# Editing a helical minibinder against a Legionella isomerase

The target was 5-carboxymethyl-2-hydroxymuconate Delta-isomerase from Legionella. Its site was a helical surface, with hydrophobic side chains bordered by polar ones.

Target sequence: MPQLLLEYSANVIEKDKVTAVFPLLHAVLSQDLPAQLGNCKSRAVECKDYYIADGQPQQAFILVNLTILAGRSEETLQKVGEKLMAVLRQHFSASLNKLQLQIFLEIDVLEKRYFKITSAEPELKL

Starting binder, 64 residues: NMIEYLEELIDMLNDVIYELMDILEATDDAEVRKALFDIIMDIIYFMQELREELRKEEEQEAQQ

This is the structural model for those sequences.
Amino acid sequence: MPQLLLEYSANVIEKDKVTAVFPLLHAVLSQDLPAQLGNCKSRAVECKDYYIADGQPQQAFILVNLTILAGRSEETLQKVGEKLMAVLRQHFSASLNKLQLQIFLEIDVLEKRYFKITSAEPELKL
Amino acid sequence: NMIEYLEELIDMLNDVIYELMDILEATDDAEVRKALFDIIMDIIYFMQELREELRKEEEQEAQQ
């Protein structure tokens, strides 16, 4: 961990370059949490079926969920969140200007029960 | 005019961000990566200021 999920409504203008945001989001996580870059994983999901408020077609959303292990201070998480939002604001500026876009960031902290296996580093020893 | 200059500057800075991101992804040195990251974030914050100034200029022109 960290793990990012970016869900977006299909009317987002930048839909052909959504994943281009991830390298800089990973740079924020590796520099400021900090986290090991090799542990950062991201995915994007286009939401083709969605409904926002009263259903007007210019309404759009981007929901970003960051999941991390415990151990960071609230001050660190606040600063990381602000930088992630600045990156997202810049990347999706066309949708922010031309649509009624809302961008959300949620940070979930896992306290326990995290398991991992890698092809190069078995975590399970008997 | 000022609107055109701001728009051109914002477009140029956006291109610079992408070029710096490409260099960052290719760089393994931690101090160089940090320096590139700090520069990219400074540019992002500066572009937010430029977009706000552009909005003010567009509002002034629309009121004429």

Nothing was measured in a lab: every structure was predicted, and every outcome was judged by computation.

In the starting model, binder helix 1 laid Met21 against target Leu24 and met target Gln90 through Asn14 and Ile17. On helix 2, Phe37 covered a patch around target Val28, while binder Met41, Ile44, Tyr45, Gln48 and Arg51 followed the target from Lys83 to Ser93. Each mutant was made from and compared with the working design, the best binder up to that point.

## The hydrophobic middle and its rim

Assuming the binder acquired Y18R, F37H and Y45F, the complex was predicted to be less stable. Binder His37 hydrogen-bonded to target Asp32 but lost the phenylalanine's contact with target Leu24. Binder Arg18 found no steady partner, and Phe45 added target Lys83. Reduced hydrophobic cover may have outweighed the gains, though the edits were not separated.

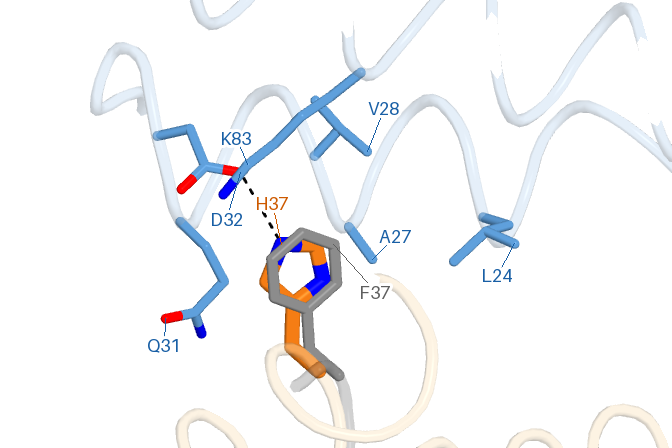
F37H beside target Leu24, Val28 and Asp32, with the old side chain gray, the new one orange and target residues blue. Each close-up shows one of several predicted models, with close polar atoms joined by dashes; the description keeps to bonds found in a majority of the models.

Introducing M21W, L24V and K34Q gave a large decline in predicted binding. The binder could no longer be placed reliably. Its Leu24 and Lys34 had only grazed the target, whereas Met21 had rested on target Leu24, making the bulky tryptophan a plausible cause.

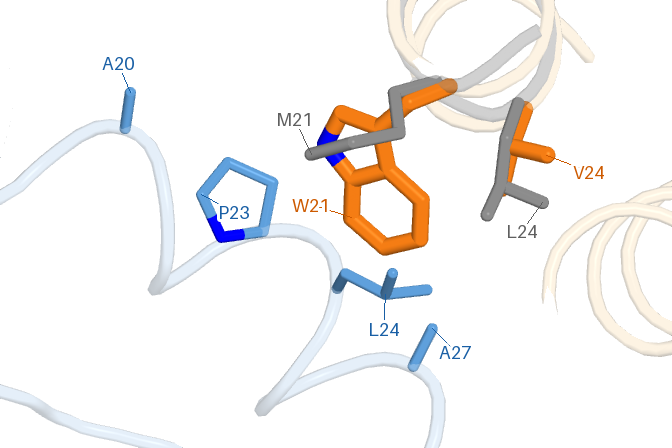
M21W and L24V laid onto the earlier design's pose, near target Pro23, Leu24 and Ala27.

The mutant with R33Y, K34W and Y45W was annotated as a worse binder in prediction. Its Tyr33 reached target Leu126, Trp34 lay on target Ala27 and Ser30, and Trp45 added target Lys83. The aromatic rings touched more of the target, so the contacts did not explain the decline.

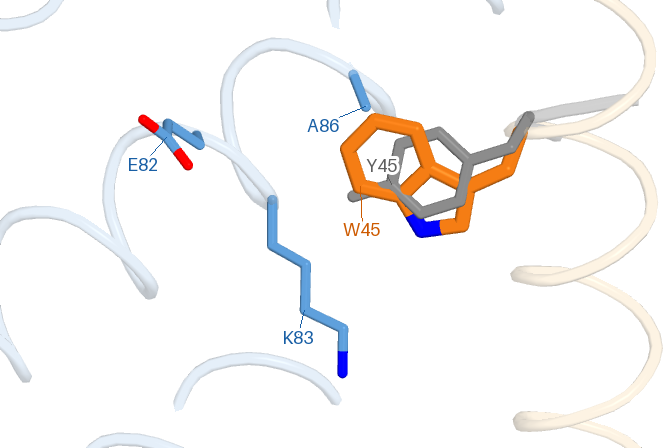
Y45W with target Glu82, Lys83 and Ala86.

When M21F was applied alone, the modelled association weakened sharply. No dependable arrangement of the complex remained. The space beside target Leu24 probably suited a flexible methionine better than a broad, rigid phenyl ring, which also fitted the earlier tryptophan result.

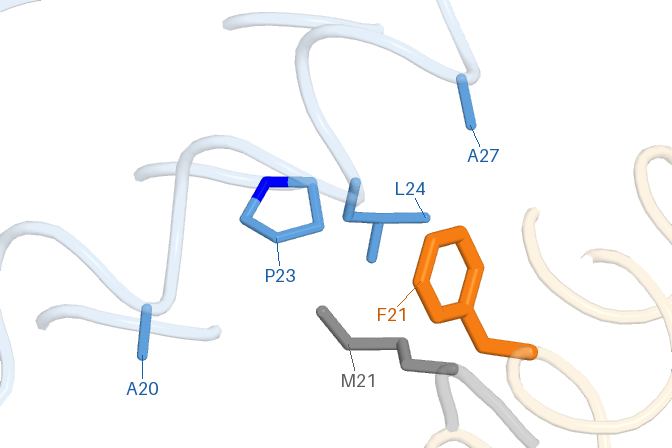
M21F with target Ala20, Pro23, Leu24 and Ala27.

With I44M in the binder, the complex was expected to be far less stable. Binder Ile44 had sat against target Ala86, Val87 and Gln90, and the mutant had no trustworthy placement. This spot seemed to prefer a compact, branched side chain to a longer one of similar hydrophobicity.

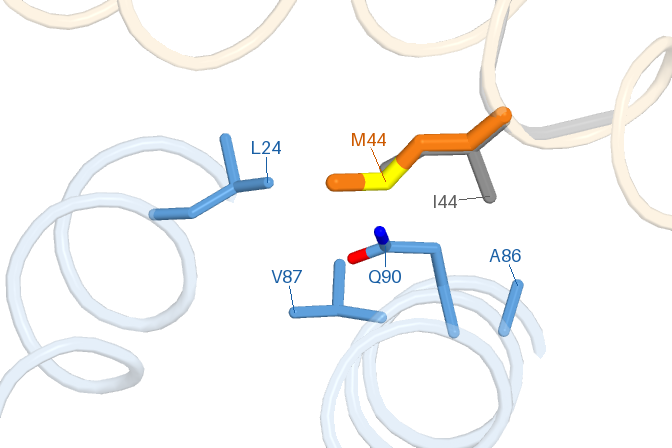
I44M with target Ala86, Val87 and Gln90.

Introducing F37W, I40V and Y45E brought a steep fall in predicted binding. The edits enlarged the ring over target Val28, shortened a side chain touching target Leu24 and put a charge beside target Ala86. Any of these could have disturbed the packing, but the docking was too uncertain to tell. The starting binder remained the working design.

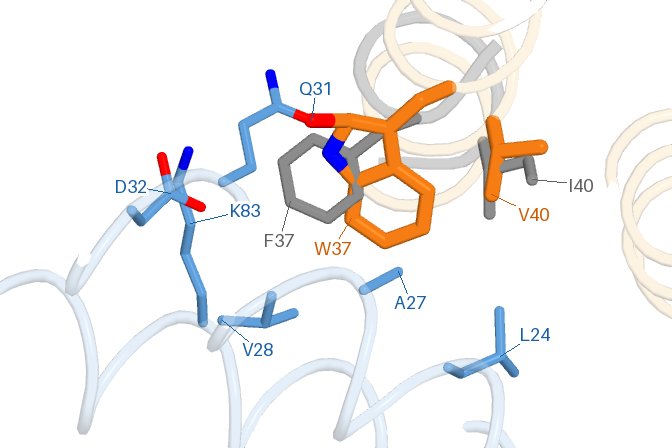
F37W and I40V with target Leu24, Ala27, Val28 and Gln31.

## Around target Gln90 and along binder helix 1

The annotation for I17L was better predicted binding. Binder Leu17 lay against target Gln90 as isoleucine had, and binder Arg51 gained a hydrogen bond to that glutamine. Leucine favors helices more than isoleucine does and may have settled the local fit. The edit was carried forward.

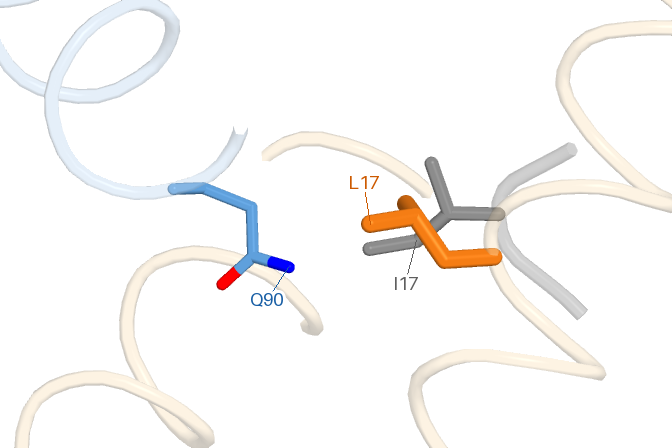
I17L beside target Gln90.

When M21L, L24W and Q48N were applied, the modelled association strengthened greatly. Binder Leu24 had only brushed the target, but Trp24 spread across target Ala27, Ser30, Gln31 and Leu37. Binder Leu21 kept target Leu24 and added Pro23. Binder Asn48, shorter than glutamine, retained the hydrogen bond to the backbone of target Ala86 and also bonded to Gln90.

Helix 1 changed partners too. Its Asn14 and Leu17 left target Gln90 and its Glu25 left target Pro23, while binder Leu17 and Tyr18 met target Leu24, and Tyr18 bonded to the backbone of target Ala20. Broader hydrophobic cover and a well-placed amide probably both helped, but no edit could be credited alone. All three entered the working design.

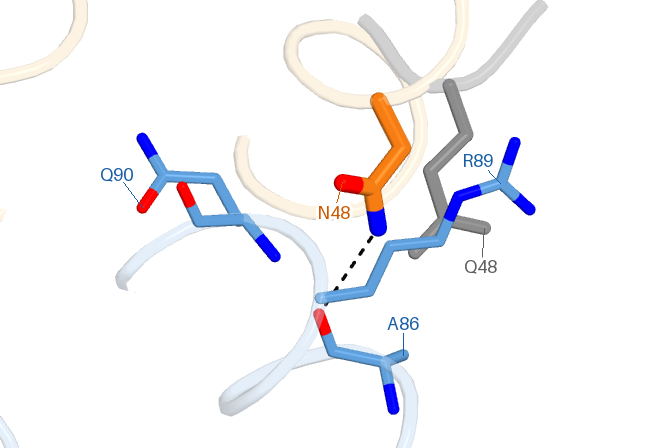
Q48N with target Ala86, Arg89 and Gln90.

## Binder helix 2 from target Ala86 to Ser93

Assuming the binder took on I44V, the complex was predicted to be about as stable as before. Binder Val44 preserved the contacts with target Ala86 and Val87. Together with the methionine result, this suggested that a compact, branched shape mattered more than reach. The working design kept Ile44.

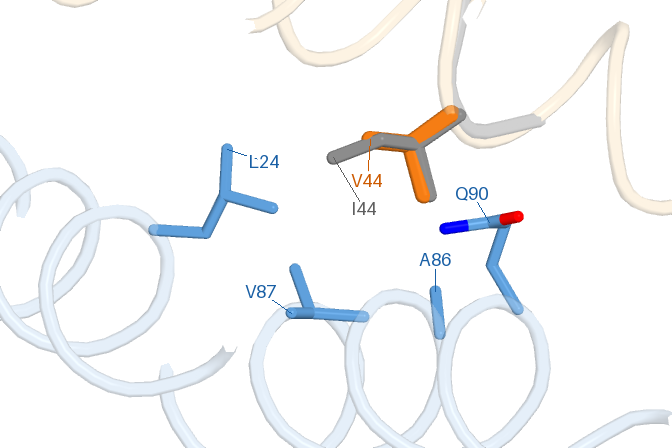
I44V with target Leu24, Ala86, Val87 and Gln90.

Introducing R51N yielded an improvement in computed binding. Binder Asn51 touched and hydrogen-bonded to target Ser93 just as arginine had, and binder Arg55 now met target Asn97. A short amide may have made the same bond with less flexibility to give up. The edit was kept.

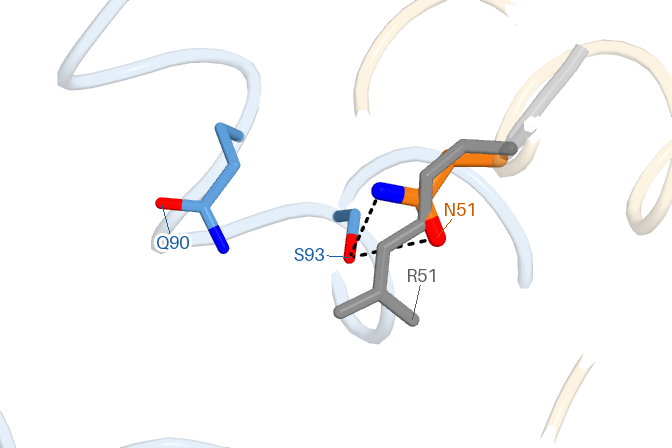
R51N with target Gln90 and Ser93.

## Backbone hydrogen bonds and aromatic contacts

The mutant carrying Y18F, M47F and E58D was marked as a far worse binder in prediction. Lacking the hydroxyl, binder Phe18 lost the bond to the backbone of target Ala20, though it still touched target Leu24. Binder Phe47 reached target Ser93 while Asn51 stopped packing there, and binder Asp58 had no lasting partner. New polar links formed elsewhere, including a salt bridge from binder Glu52 to target Arg89. The missing hydroxyl or crowding near target Ser93 could have outweighed them.

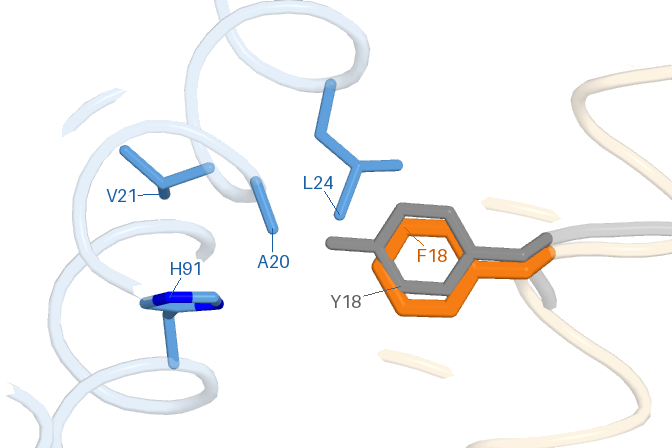
Y18F with target Ala20, Val21, Leu24 and His91.

When R33L, M41F and N48K were applied, the predicted hold on the target weakened greatly. Binder Lys48 gave up the asparagine's hydrogen bonds and lay against target Arg89, a like charge. Binder Phe41 added target Val28, but Ile44 lost target Val87, and binder Leu33 stayed marginal. Both the lost amide and the extra bulk in the middle were plausible causes.

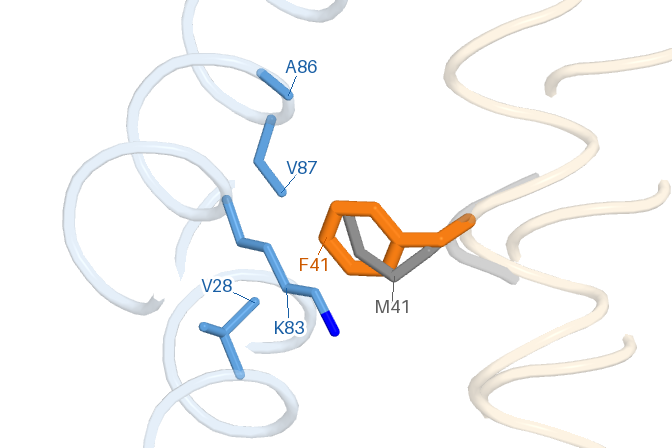
M41F with target Val28, Lys83 and Val87.

With F37Y in the binder, the complex was expected to be about equally stable. Binder Tyr37 kept the ring's contacts with target Ala27, Val28, Gln31 and Asp32 and added a hydrogen bond to the aspartate. That bond perhaps only repaid the cost of displacing water. Phe37 stayed in the working design.

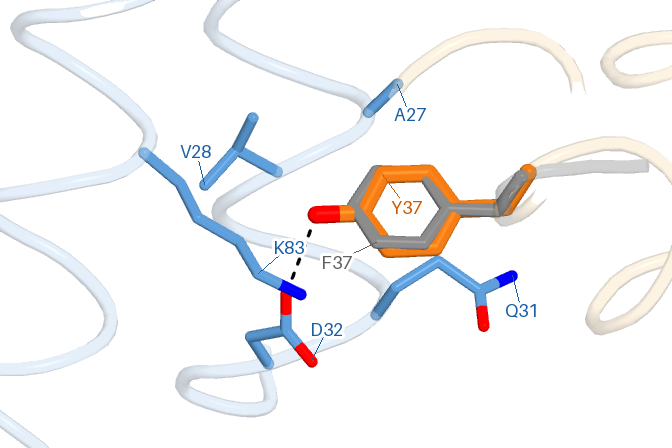
F37Y with target Ala27, Val28, Gln31 and Asp32.

## The edge at target Asn97

Introducing R55K produced no real shift in predicted binding. Binder Lys55 leaned on target Asn97 as arginine had, and a salt bridge appeared between binder Glu52 and target Arg89 without evident benefit. One long, positive side chain apparently served as well as the other, and the edit was not adopted.

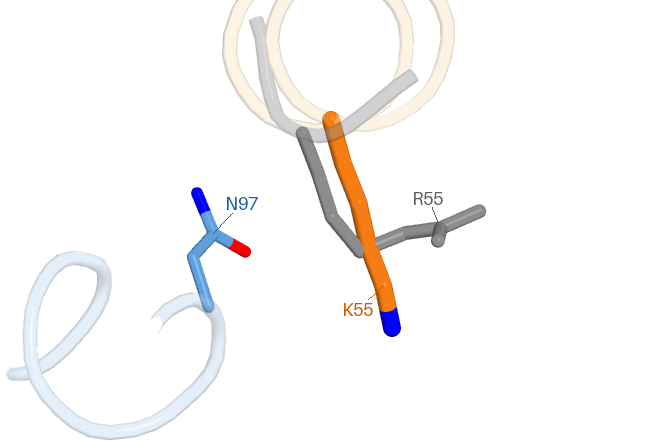
R55K beside target Asn97.

The annotation for R55H was essentially unchanged predicted binding. Binder His55 also touched target Asn97, and the same salt bridge formed. This edge position seemed tolerant of both shape and charge. The binder retained Arg55.

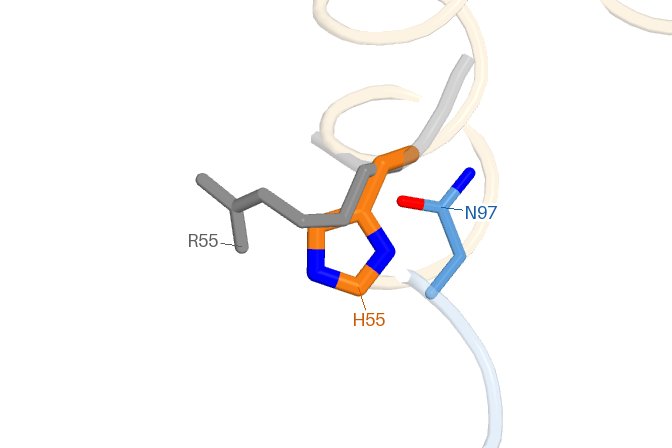
R55H beside target Asn97.

## The patch around target Ala27

When L21H, F37A and E58D were applied, the modelled association weakened. Binder Ala37 touched only target Gln31, giving up Ala27, Val28 and Asp32. Binder His21 kept its packing and bonded to the backbone of target Pro23, while binder Asp58 bonded to target Asn97. These polar gains probably could not replace the lost ring, although histidine may have carried its own cost on a hydrophobic surface.

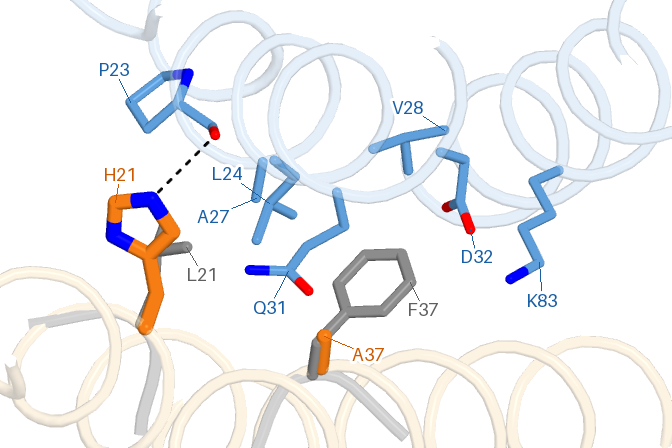
L21H and F37A with target Pro23, Leu24, Val28 and Gln31.

Assuming the binder acquired W24A, the complex was predicted to be less stable. Alanine lost the tryptophan's contacts with target Ala27, Ser30, Gln31 and Leu37, and binder Phe37 also lost target Val28 and Asp32. This single edit showed that the tryptophan contributed, perhaps both by covering the target and by bracing the other ring. Binder Trp24 was retained.

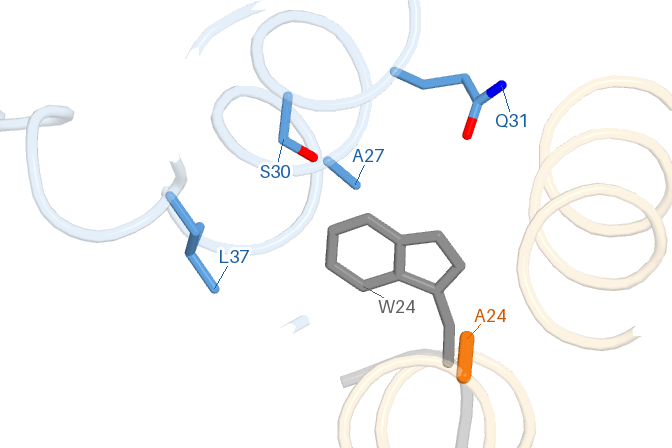
W24A with target Ala27, Ser30, Gln31 and Leu37.

## The whole interface

The best design carried I17L, M21L, L24W, Q48N and R51N. It was predicted to bind far better than the starting binder, and its interface was modelled with confidence.

Final binder: NMIEYLEELIDMLNDVLYELLDIWEATDDAEVRKALFDIIMDIIYFMNELNEELRKEEEQEAQQ

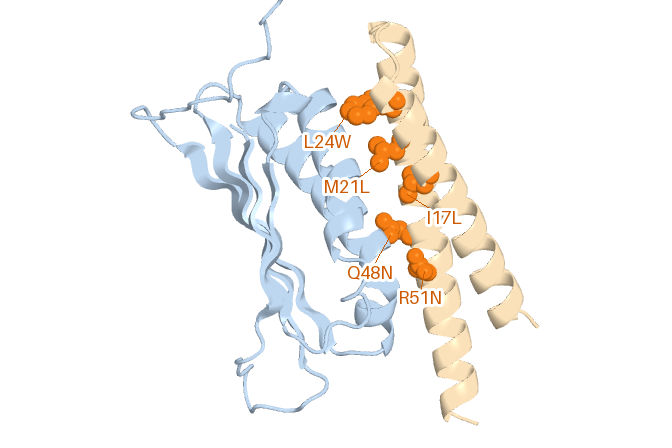
The whole final complex, with the target pale blue, the binder pale orange and side chains that differ from the start as orange spheres.

On binder helix 1, the predictions favored leucines at 17 and 21 against target Leu24 and a tryptophan at 24 over the patch around target Ala27. A tyrosine at binder position 18, able to bond to the target backbone, also appeared useful, though it was only changed alongside other residues.

On binder helix 2, they favored phenylalanine or tyrosine at 37, isoleucine or valine at 44 against target Ala86 and Val87, and asparagine at 51 beside target Ser93. Binder Met41 and the backbone-bonding Asn48 were supported only by combined edits. Binder position 55 accepted arginine, lysine or histidine.

The predictions argued against large aromatics at binder position 21, methionine at 44 and alanine at 24, and less directly against removing the ring at 37 or placing lysine at 48. Extra hydrogen bonds and salt bridges often brought no computed gain, so the favored binder paired closely fitted hydrophobic side chains in the middle with short amides along the polar border.